An antibody Fv on the helical face of a Copia-like N-terminal domain

The binder covers a mixed surface: the start of one helix, the loop leading up to it, the end of a neighboring helix, and a stretch of loop on the far side. Acidic side chains dominate the middle, with small greasy patches and a few basic residues around them. The target is a retrotransposon Copia-like N-terminal domain-containing protein from Pentapetalae, and the binder is an antibody Fv. Every structure here is computed, and each outcome is a predicted change in binding that nobody has measured.

Target sequence: MVLVSKVLEGDNYSTWSRAMRISLSAKNKIGFVTVSIKPPSSTDDSFPLWQRCNDMVISWLLNSIHLNIASSVIYVETATEIWADLQERFSQGTIQEFIKSSETLWNMSRGNN

Starting design, VH and VL: VH: EVQLVESGGGLIQPGGSLRLSCAASGLNIEPVRMHWVRQAPGKGLEWVSVLFYTGNTYYADSVKGRFTISRNNSKNTLYLQMNSLRAEDTAIYYCARELDRHLSSWGQGTLVTVSS VL: DIQMTQSPSSVSASVGDRVTITCRASQGINNFLAWYQQKPGKAPQLLIYAASSLQSGVPPRFSGSGSGTDFTLTITSLQPEDFASYYCQQTYGRGPWTFGGGTKVEIK

This is the structural model for those sequences.
Amino acid sequence: MVLVSKVLEGDNYSTWSRAMRISLSAKNKIGFVTVSIKPPSSTDDSFPLWQRCNDMVISWLLNSIHLNIASSVIYVETATEIWADLQERFSQGTIQEFIKSSETLWNMSRGNN
Amino acid sequence: EVQLVESGGGLIQPGGSLRLSCAASGLNIEPVRMHWVRQAPGKGLEWVSVLFYTGNTYYADSVKGRFTISRNNSKNTLYLQMNSLRAEDTAIYYCARELDRHLSSWGQGTLVTVSS
Amino acid sequence: DIQMTQSPSSVSASVGDRVTITCRASQGINNFLAWYQQKPGKAPQLLIYAASSLQSGVPPRFSGSGSGTDFTLTITSLQPEDFASYYCQQTYGRGPWTFGGGTKVEIK
Repeated sequence: MVLVSKVLEGDNYSTWSRAMRISLSAKNKIGFVTVSIKPPSSTDDSFPLWQRCNDMVISWLLNSIHLNIASSVIYVETATEIWADLQERFSQGTIQEFIKSSETLWNMSRGNN
Repeated sequence: EVQLVESGGGLIQPGGSLRLSCAASGLNIEPVRMHWVRQAPGKGLEWVSVLFYTGNTYYADSVKGRFTISRNNSKNTLYLQMNSLRAEDTAIYYCARELDRHLSSWGQGTLVTVSS
Repeated sequence: DIQMTQSPSSVSASVGDRVTITCRASQGINNFLAWYQQKPGKAPQLLIYAASSLQSGVPPRFSGSGSGTDFTLTITSLQPEDFASYYCQQTYGRGPWTFGGGTKVEIK
């Protein structure tokens, strides 16, 4: 299932994250990308349901981001960890654009915009 | 800016125990995988442990069963409990945070010396 | 555990030289490899992640290449601030994330 019309490519984090939050809230799953729904102990009776929901949100996140980005988070255990990683890497777009222009100008044709 | 500050190192006799702390600022460590890495004097880097958001942990074989990684989310602080210390545990201990499958931010380290 | 064999253990070089450091993994690790620089008395600092991606602020004279088992860090036109120790680290799976033995780059 694809929750957004355009996958995360790095320079569209603000738009992507808003669309994702809206979709996850509509599905009552926003708590899986924040710290509000904590993973239970693996011996807790609630663990199997939590795990199925967590895996579903992970699947939605992986299908909503570019393949190069997805490869860096594919071994992550929780949707919360993926979300925190992506937020840290991409929410500072202006700083990343300064750094990108200094080190990757010859790569501009590859669509890193 | 992310800052990690280790503390709790010192001189201890073999068989003793120490608890290292890593206070974080500029970062909520709860959803972040956090690592300990050590470096014996004049030697290379040795990975020690990782703590996951879920509470899952992994350890290097050299410390397994003796060291425990943990965190206190309300204090935004990572810990390494070190028991049954040996001379070969003498090192500078660094905490580091994982981002994009690498250790992107490091503390300045705290020295643990195990000697009689 | 995945063993990382890093060579050379040290290299003597002059300012302006090209320096090449290699790491070999005991099994395939895709591009899950990082390179760190460490100056005396300081914590390591990230140079390269995902085998070939430069960390922000790292000068373009640093480059990384390789995938699978064989990886290379190259410093073109060595500068005075580049005299340091360098470590590779495999970051495959959940752990352990083992380091290479290190390479000390010294002034000739």

Residues are numbered sequentially along each chain, not by an antibody scheme. H: and L: mark the binder's heavy and light chains; residues without a prefix belong to the target.

In the starting model, the first heavy-chain loop reaches Val35, Lys38, Glu81 and Ala84. The second sits over Pro39, Glu77 and the residues around them. The third runs along the helix past Asp85, Glu88 and Arg89, and also reaches Ser72 and Tyr75. The light chain contributes mainly L:Arg94, which pairs with Glu77. This design is the first reference.

Round 1. The edit is L:phenylalanine 32 to tyrosine, in the first light-chain loop. The phenylalanine only grazes Ser71 and Tyr75. The tyrosine is predicted to bind more weakly, so the reference stays. Its modelled contacts actually look richer, with a side-chain hydrogen bond to the backbone of Ser71 and packing against Tyr75. The contacts do not explain the loss.

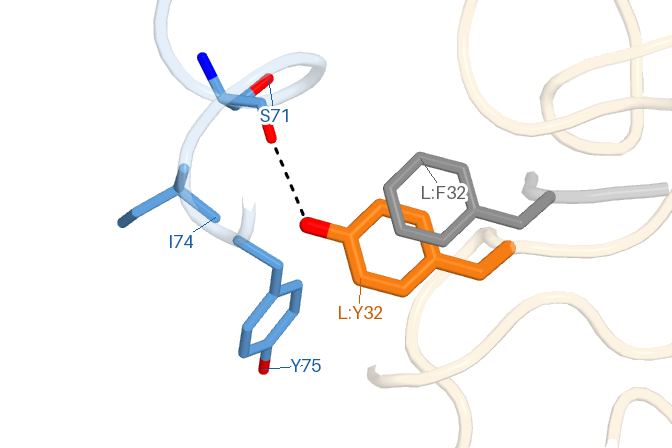
L:phenylalanine 32 to tyrosine, old side chain gray, new one orange, with target residues Ser71 and Tyr75 in blue. In every panel, a dashed line is a polar contact in that particular model; a bond that most other predictions lack is treated as absent in the text.

Round 2. The edit is H:threonine 54 to phenylalanine, in the second heavy-chain loop. The threonine packs against Pro39 and Glu77 and hydrogen-bonds to Glu77. Predicted affinity is far lower, and the reference is kept. The model offers no pose reliable enough to read new contacts from. Phenylalanine is much larger and cannot replace the hydrogen bond to Glu77, which probably counts against it.

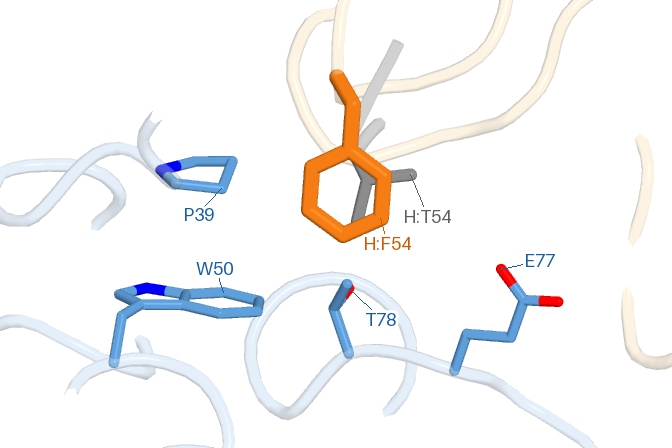
H:threonine 54 to phenylalanine, near Pro39 and Glu77.

Round 3. The edit is H:leucine 99 to isoleucine, in the third heavy-chain loop. The leucine lies against Asp85, Glu88 and Arg89. The predicted effect is strongly negative, and the edit is dropped. No dependable pose emerges. The two side chains are equally greasy and equal in atom count but branch at different points, so the site may be sensitive to shape.

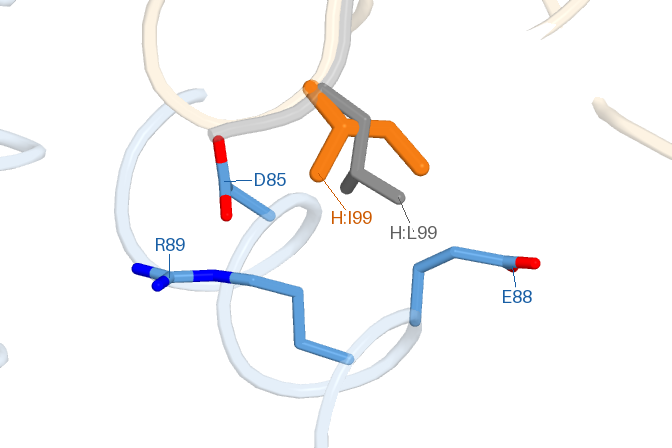
H:leucine 99 to isoleucine, laid onto the earlier design's pose, with Asp85, Glu88 and Arg89.

Round 4. The edit is H:threonine 54 to histidine, back in the second loop, where the threonine packs on Pro39 and Glu77 and hydrogen-bonds to Glu77. The histidine is predicted to bind much more weakly, and the reference holds. Again the model settles on no trustworthy pose. Unlike phenylalanine, histidine can form hydrogen bonds, so its larger size is the likelier problem.

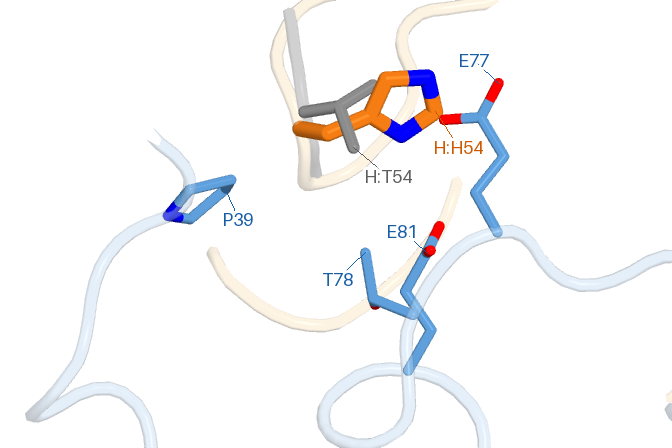
H:threonine 54 to histidine, laid onto the earlier design's pose, with Pro39 and Glu77.

Round 5. The edit is H:leucine 99 to phenylalanine, at the position that packs on Asp85, Glu88 and Arg89. It is predicted to diminish binding, and it is not carried forward. The phenylalanine keeps all three neighbors, but the pose shifts. Elsewhere, H:Phe52 loses its packing on Glu77, and H:Thr54 and H:Asn56 lose their hydrogen bonds to it. The bulkier ring may fit only by displacing the second loop.

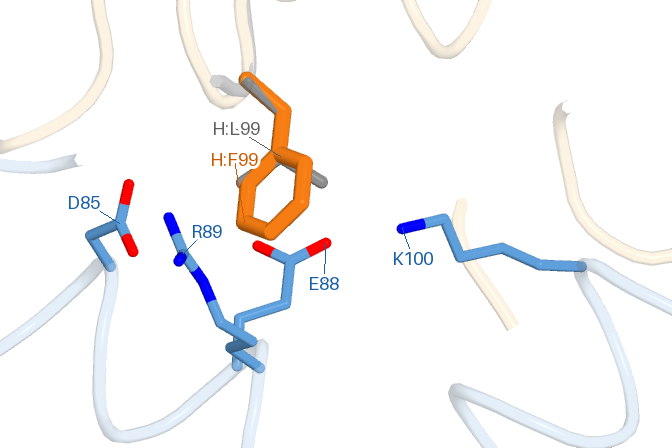
H:leucine 99 to phenylalanine, the old binder laid onto the new pose, with Asp85, Glu88 and Arg89.

Round 6. The edit is H:proline 31 to threonine, in the first heavy-chain loop. The proline packs against Val35 and Ala84. Predicted affinity drops by a large margin, so the reference is unchanged. There is no confident arrangement from which to list contacts. Threonine is more polar, which probably suits these two nonpolar neighbors less well.

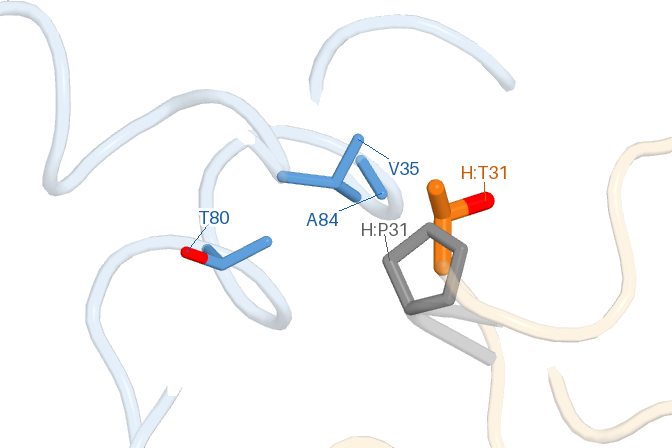
H:proline 31 to threonine, laid onto the earlier design's pose, with Val35 and Ala84.

Round 7. The edit is H:arginine 33 to glutamine, also in the first loop. The arginine forms a salt bridge with Glu81. The glutamine is predicted to bind far more weakly and is set aside. The model again yields no reliable pose. Glutamine is polar but uncharged, so it cannot restore the salt bridge, and that is the likely cost.

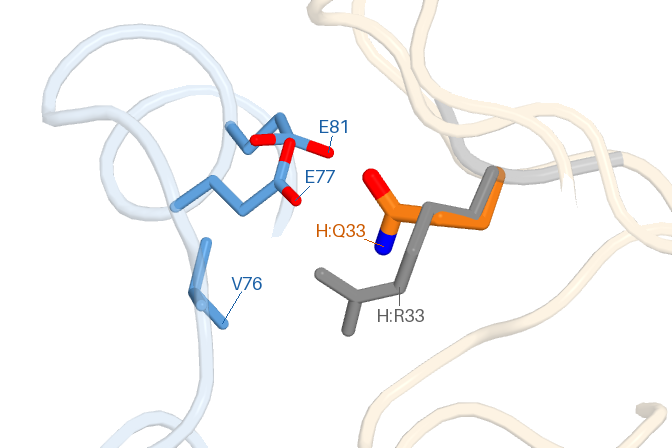
H:arginine 33 to glutamine, laid onto the earlier design's pose, with Glu81.

Round 8. The edit is H:aspartate 100 to asparagine, in the third loop. The aspartate hydrogen-bonds to Ser72, packs on Arg89 and forms a salt bridge with it, while its backbone hydrogen-bonds to Asp85. The asparagine is predicted to bind more tightly and becomes the new reference. The pose shifts. The salt bridge is gone, but the side chain now hydrogen-bonds to both Ser72 and Arg89, and the packing and the backbone bond to Asp85 remain. One possible reason is that a neutral side chain avoids repulsion from the acidic Asp85.

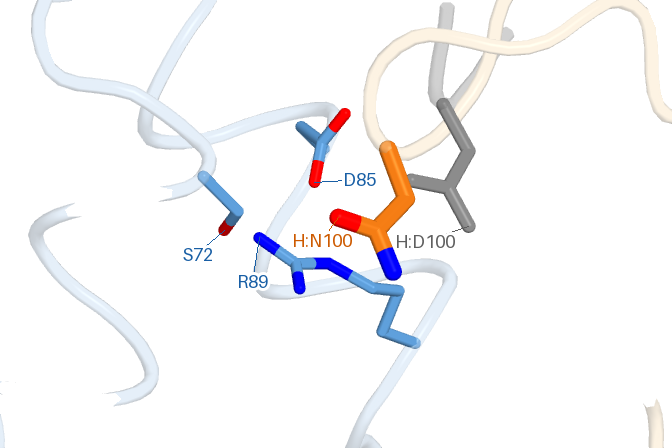
H:aspartate 100 to asparagine, with Ser72, Asp85 and Arg89.

Round 9. The edit is L:glutamine 55 to glutamate, in the second light-chain loop. The glutamine has no lasting contact with the target. Predicted binding is essentially unchanged, and the reference stays. The glutamate makes no steady contact either, which fits the flat result.

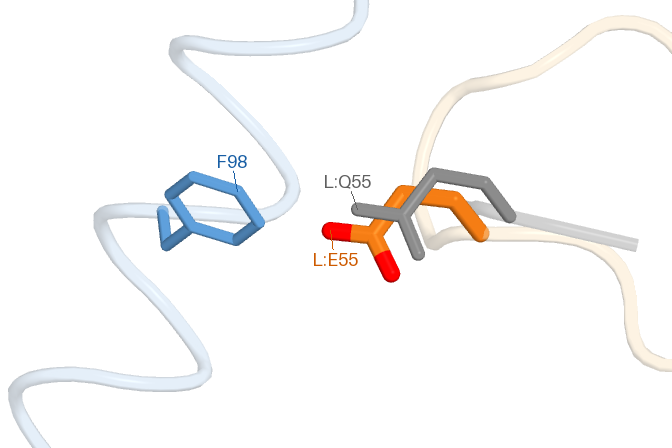
L:glutamine 55 to glutamate, with target residue Phe98.

Round 10. The edit is H:tyrosine 53 to asparagine, in the second heavy-chain loop. The tyrosine packs against Val35, Pro39, Thr78, Thr80 and Glu81. The predicted effect is strongly negative, and the edit goes no further. No pose is firm enough to interpret. Asparagine is much smaller and has no ring, so it probably cannot cover so broad a patch.

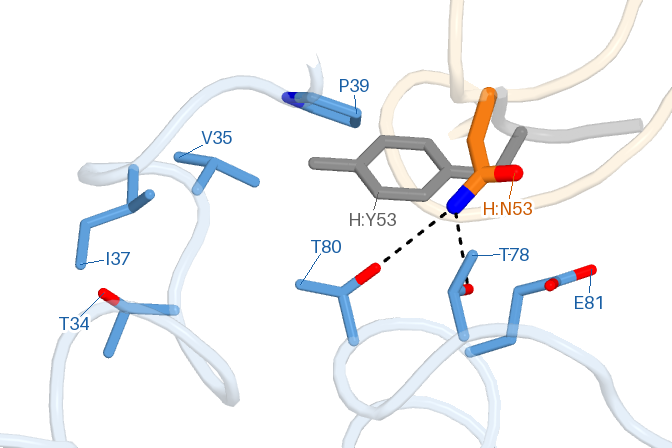
H:tyrosine 53 to asparagine, with Val35, Pro39, Thr78, Thr80 and Glu81.

Round 11. The edit is H:leucine 99 to tyrosine, at the position beside Asp85, Glu88 and Arg89. It is predicted to weaken binding greatly, and the reference remains. The model finds no credible pose. Tyrosine is larger than leucine, as phenylalanine is, so excess bulk is again a reasonable suspicion.

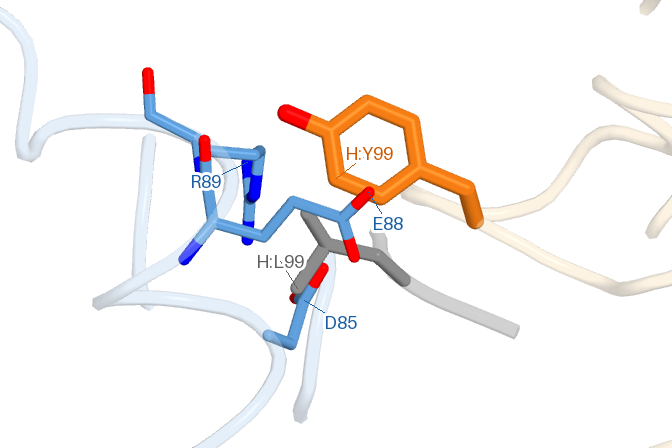
H:leucine 99 to tyrosine, with Asp85, Glu88 and Arg89.

Round 12. The edit is H:arginine 101 to phenylalanine, at the next position along the third loop. In the current reference the arginine makes only slight contact with Ser72 and Tyr75. Predicted affinity is lower, and the arginine stays. The phenylalanine packs on Tyr75 and Val76, but the pose shifts. H:Thr54 and H:Asn56 lose their hydrogen bonds to Glu77, and H:Asn100 loses its backbone bond to Asp85. The new packing probably does not repay those polar contacts.

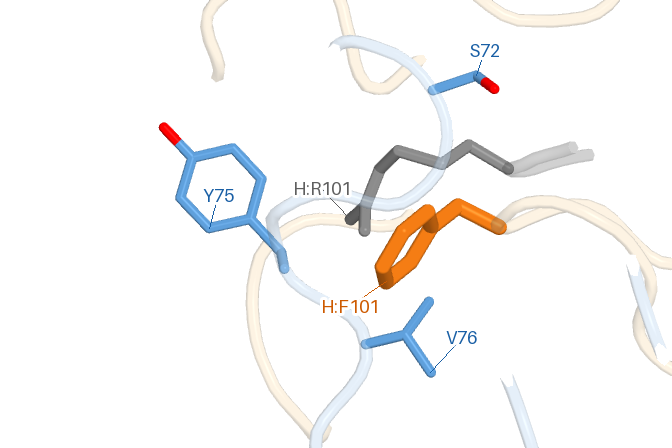
H:arginine 101 to phenylalanine, with Ser72, Tyr75 and Val76.

Round 13. The edit is L:tyrosine 92 to leucine, in the third light-chain loop. The tyrosine makes no steady contact with the target. The leucine is predicted to boost binding, and it becomes the new reference. It packs on Tyr75, and H:Arg101 now packs there too. A compact, greasy side chain probably suits this aromatic neighbor.

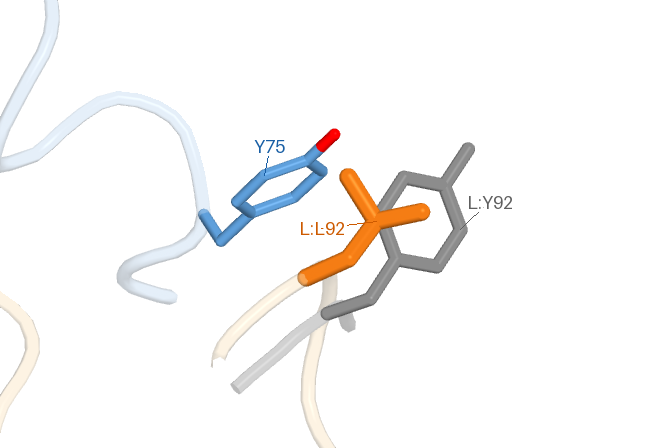
L:tyrosine 92 to leucine, with Tyr75.

Round 14. The edit is H:asparagine 100 to leucine, at the position changed in round 8. The asparagine hydrogen-bonds to Arg89 and packs on it, and its backbone hydrogen-bonds to Asp85. The leucine is predicted to bind much more weakly, so the asparagine is retained. The leucine packs on Ser72, Val73, Asp85 and Arg89, but the pose shifts and both hydrogen bonds disappear. H:Phe52 and H:Thr54 also lose contacts with Glu77, and H:Tyr53 loses Val35. A nonpolar side chain probably cannot satisfy these polar neighbors.

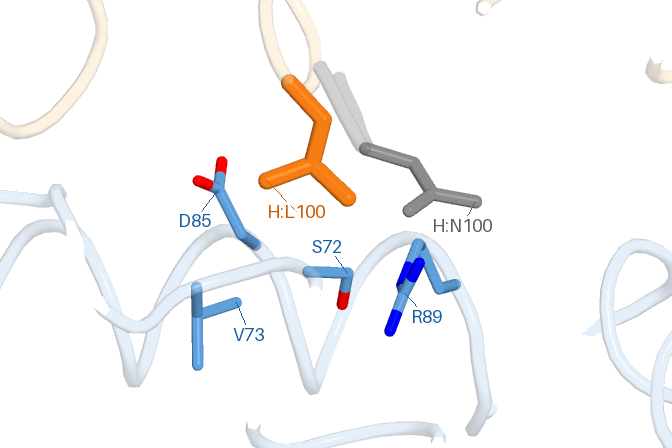
H:asparagine 100 to leucine, with Ser72, Val73, Asp85 and Arg89.

Round 15. The edit is H:arginine 101 to asparagine. In the current reference the arginine packs on Ser72 and Tyr75. Predicted binding falls sharply, and the reference stands. The asparagine's side chain hydrogen-bonds to the backbone of Ser72, but the packing on Tyr75 is gone. H:Tyr53 also loses Val35, and H:Thr54 loses its contacts with Glu77. The shorter side chain probably reaches too little of the surface.

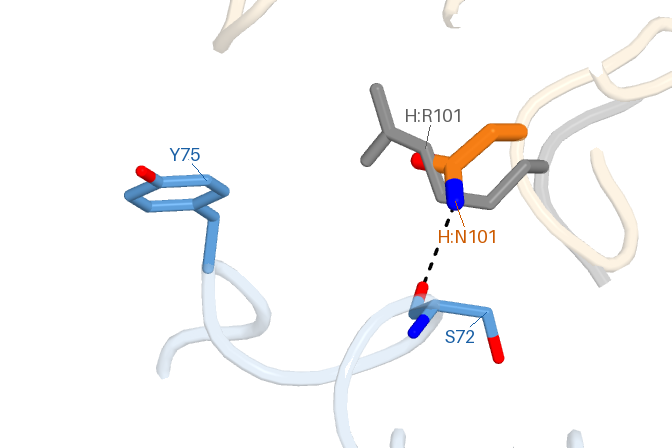
H:arginine 101 to asparagine, with Ser72 and Tyr75.

The best design is therefore the one from round 13, which carries H:asparagine 100 and L:leucine 92. It is predicted to bind far more tightly than the start, through an interface modelled with moderate confidence.

Final design, VH and VL: VH: EVQLVESGGGLIQPGGSLRLSCAASGLNIEPVRMHWVRQAPGKGLEWVSVLFYTGNTYYADSVKGRFTISRNNSKNTLYLQMNSLRAEDTAIYYCARELNRHLSSWGQGTLVTVSS VL: DIQMTQSPSSVSASVGDRVTITCRASQGINNFLAWYQQKPGKAPQLLIYAASSLQSGVPPRFSGSGSGTDFTLTITSLQPEDFASYYCQQTLGRGPWTFGGGTKVEIK

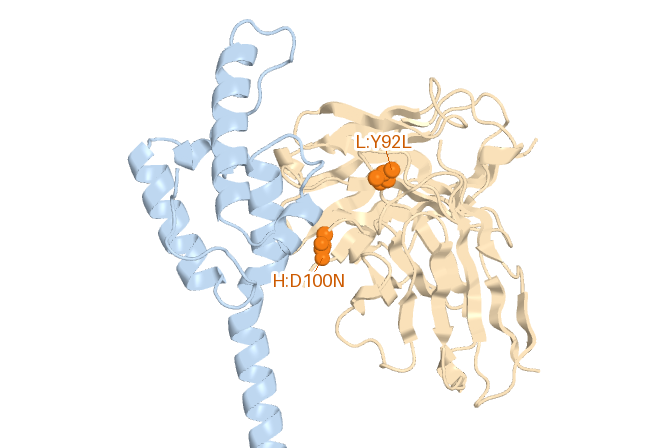
The whole final complex, target pale blue and binder pale orange, with the side chains that differ from the start, H:Asn100 and L:Leu92, as orange spheres.

What this target wants from a binder, as far as the predictions go, is a close fit around its acidic middle. They favor a positive charge at H:33 facing Glu81, and a small side chain that can hydrogen-bond at H:54 beside Glu77; both larger replacements there do badly. They favor a broad aromatic at H:53 over Val35, Pro39 and the threonines, and proline at H:31 against Val35 and Ala84.

Along the helix, H:99 is best left as leucine, since a differently branched side chain and two larger aromatic ones all lose. H:100 favors a neutral, polar side chain: asparagine outranks aspartate, and leucine fares badly. H:101 favors arginine over both phenylalanine and asparagine. Around Tyr75, leucine at L:92 helps, while L:32 is better as phenylalanine than tyrosine, for reasons the contacts leave open.

H:Glu30, H:Arg97 and L:Arg94 form salt bridges with Lys38, Glu88 and Glu77 in the final model. They look worth keeping, although no edit tests them. The main thing to avoid is a local gain that shifts the whole pose: several edits add or keep packing where they sit, yet lose the second loop's hold on Glu77.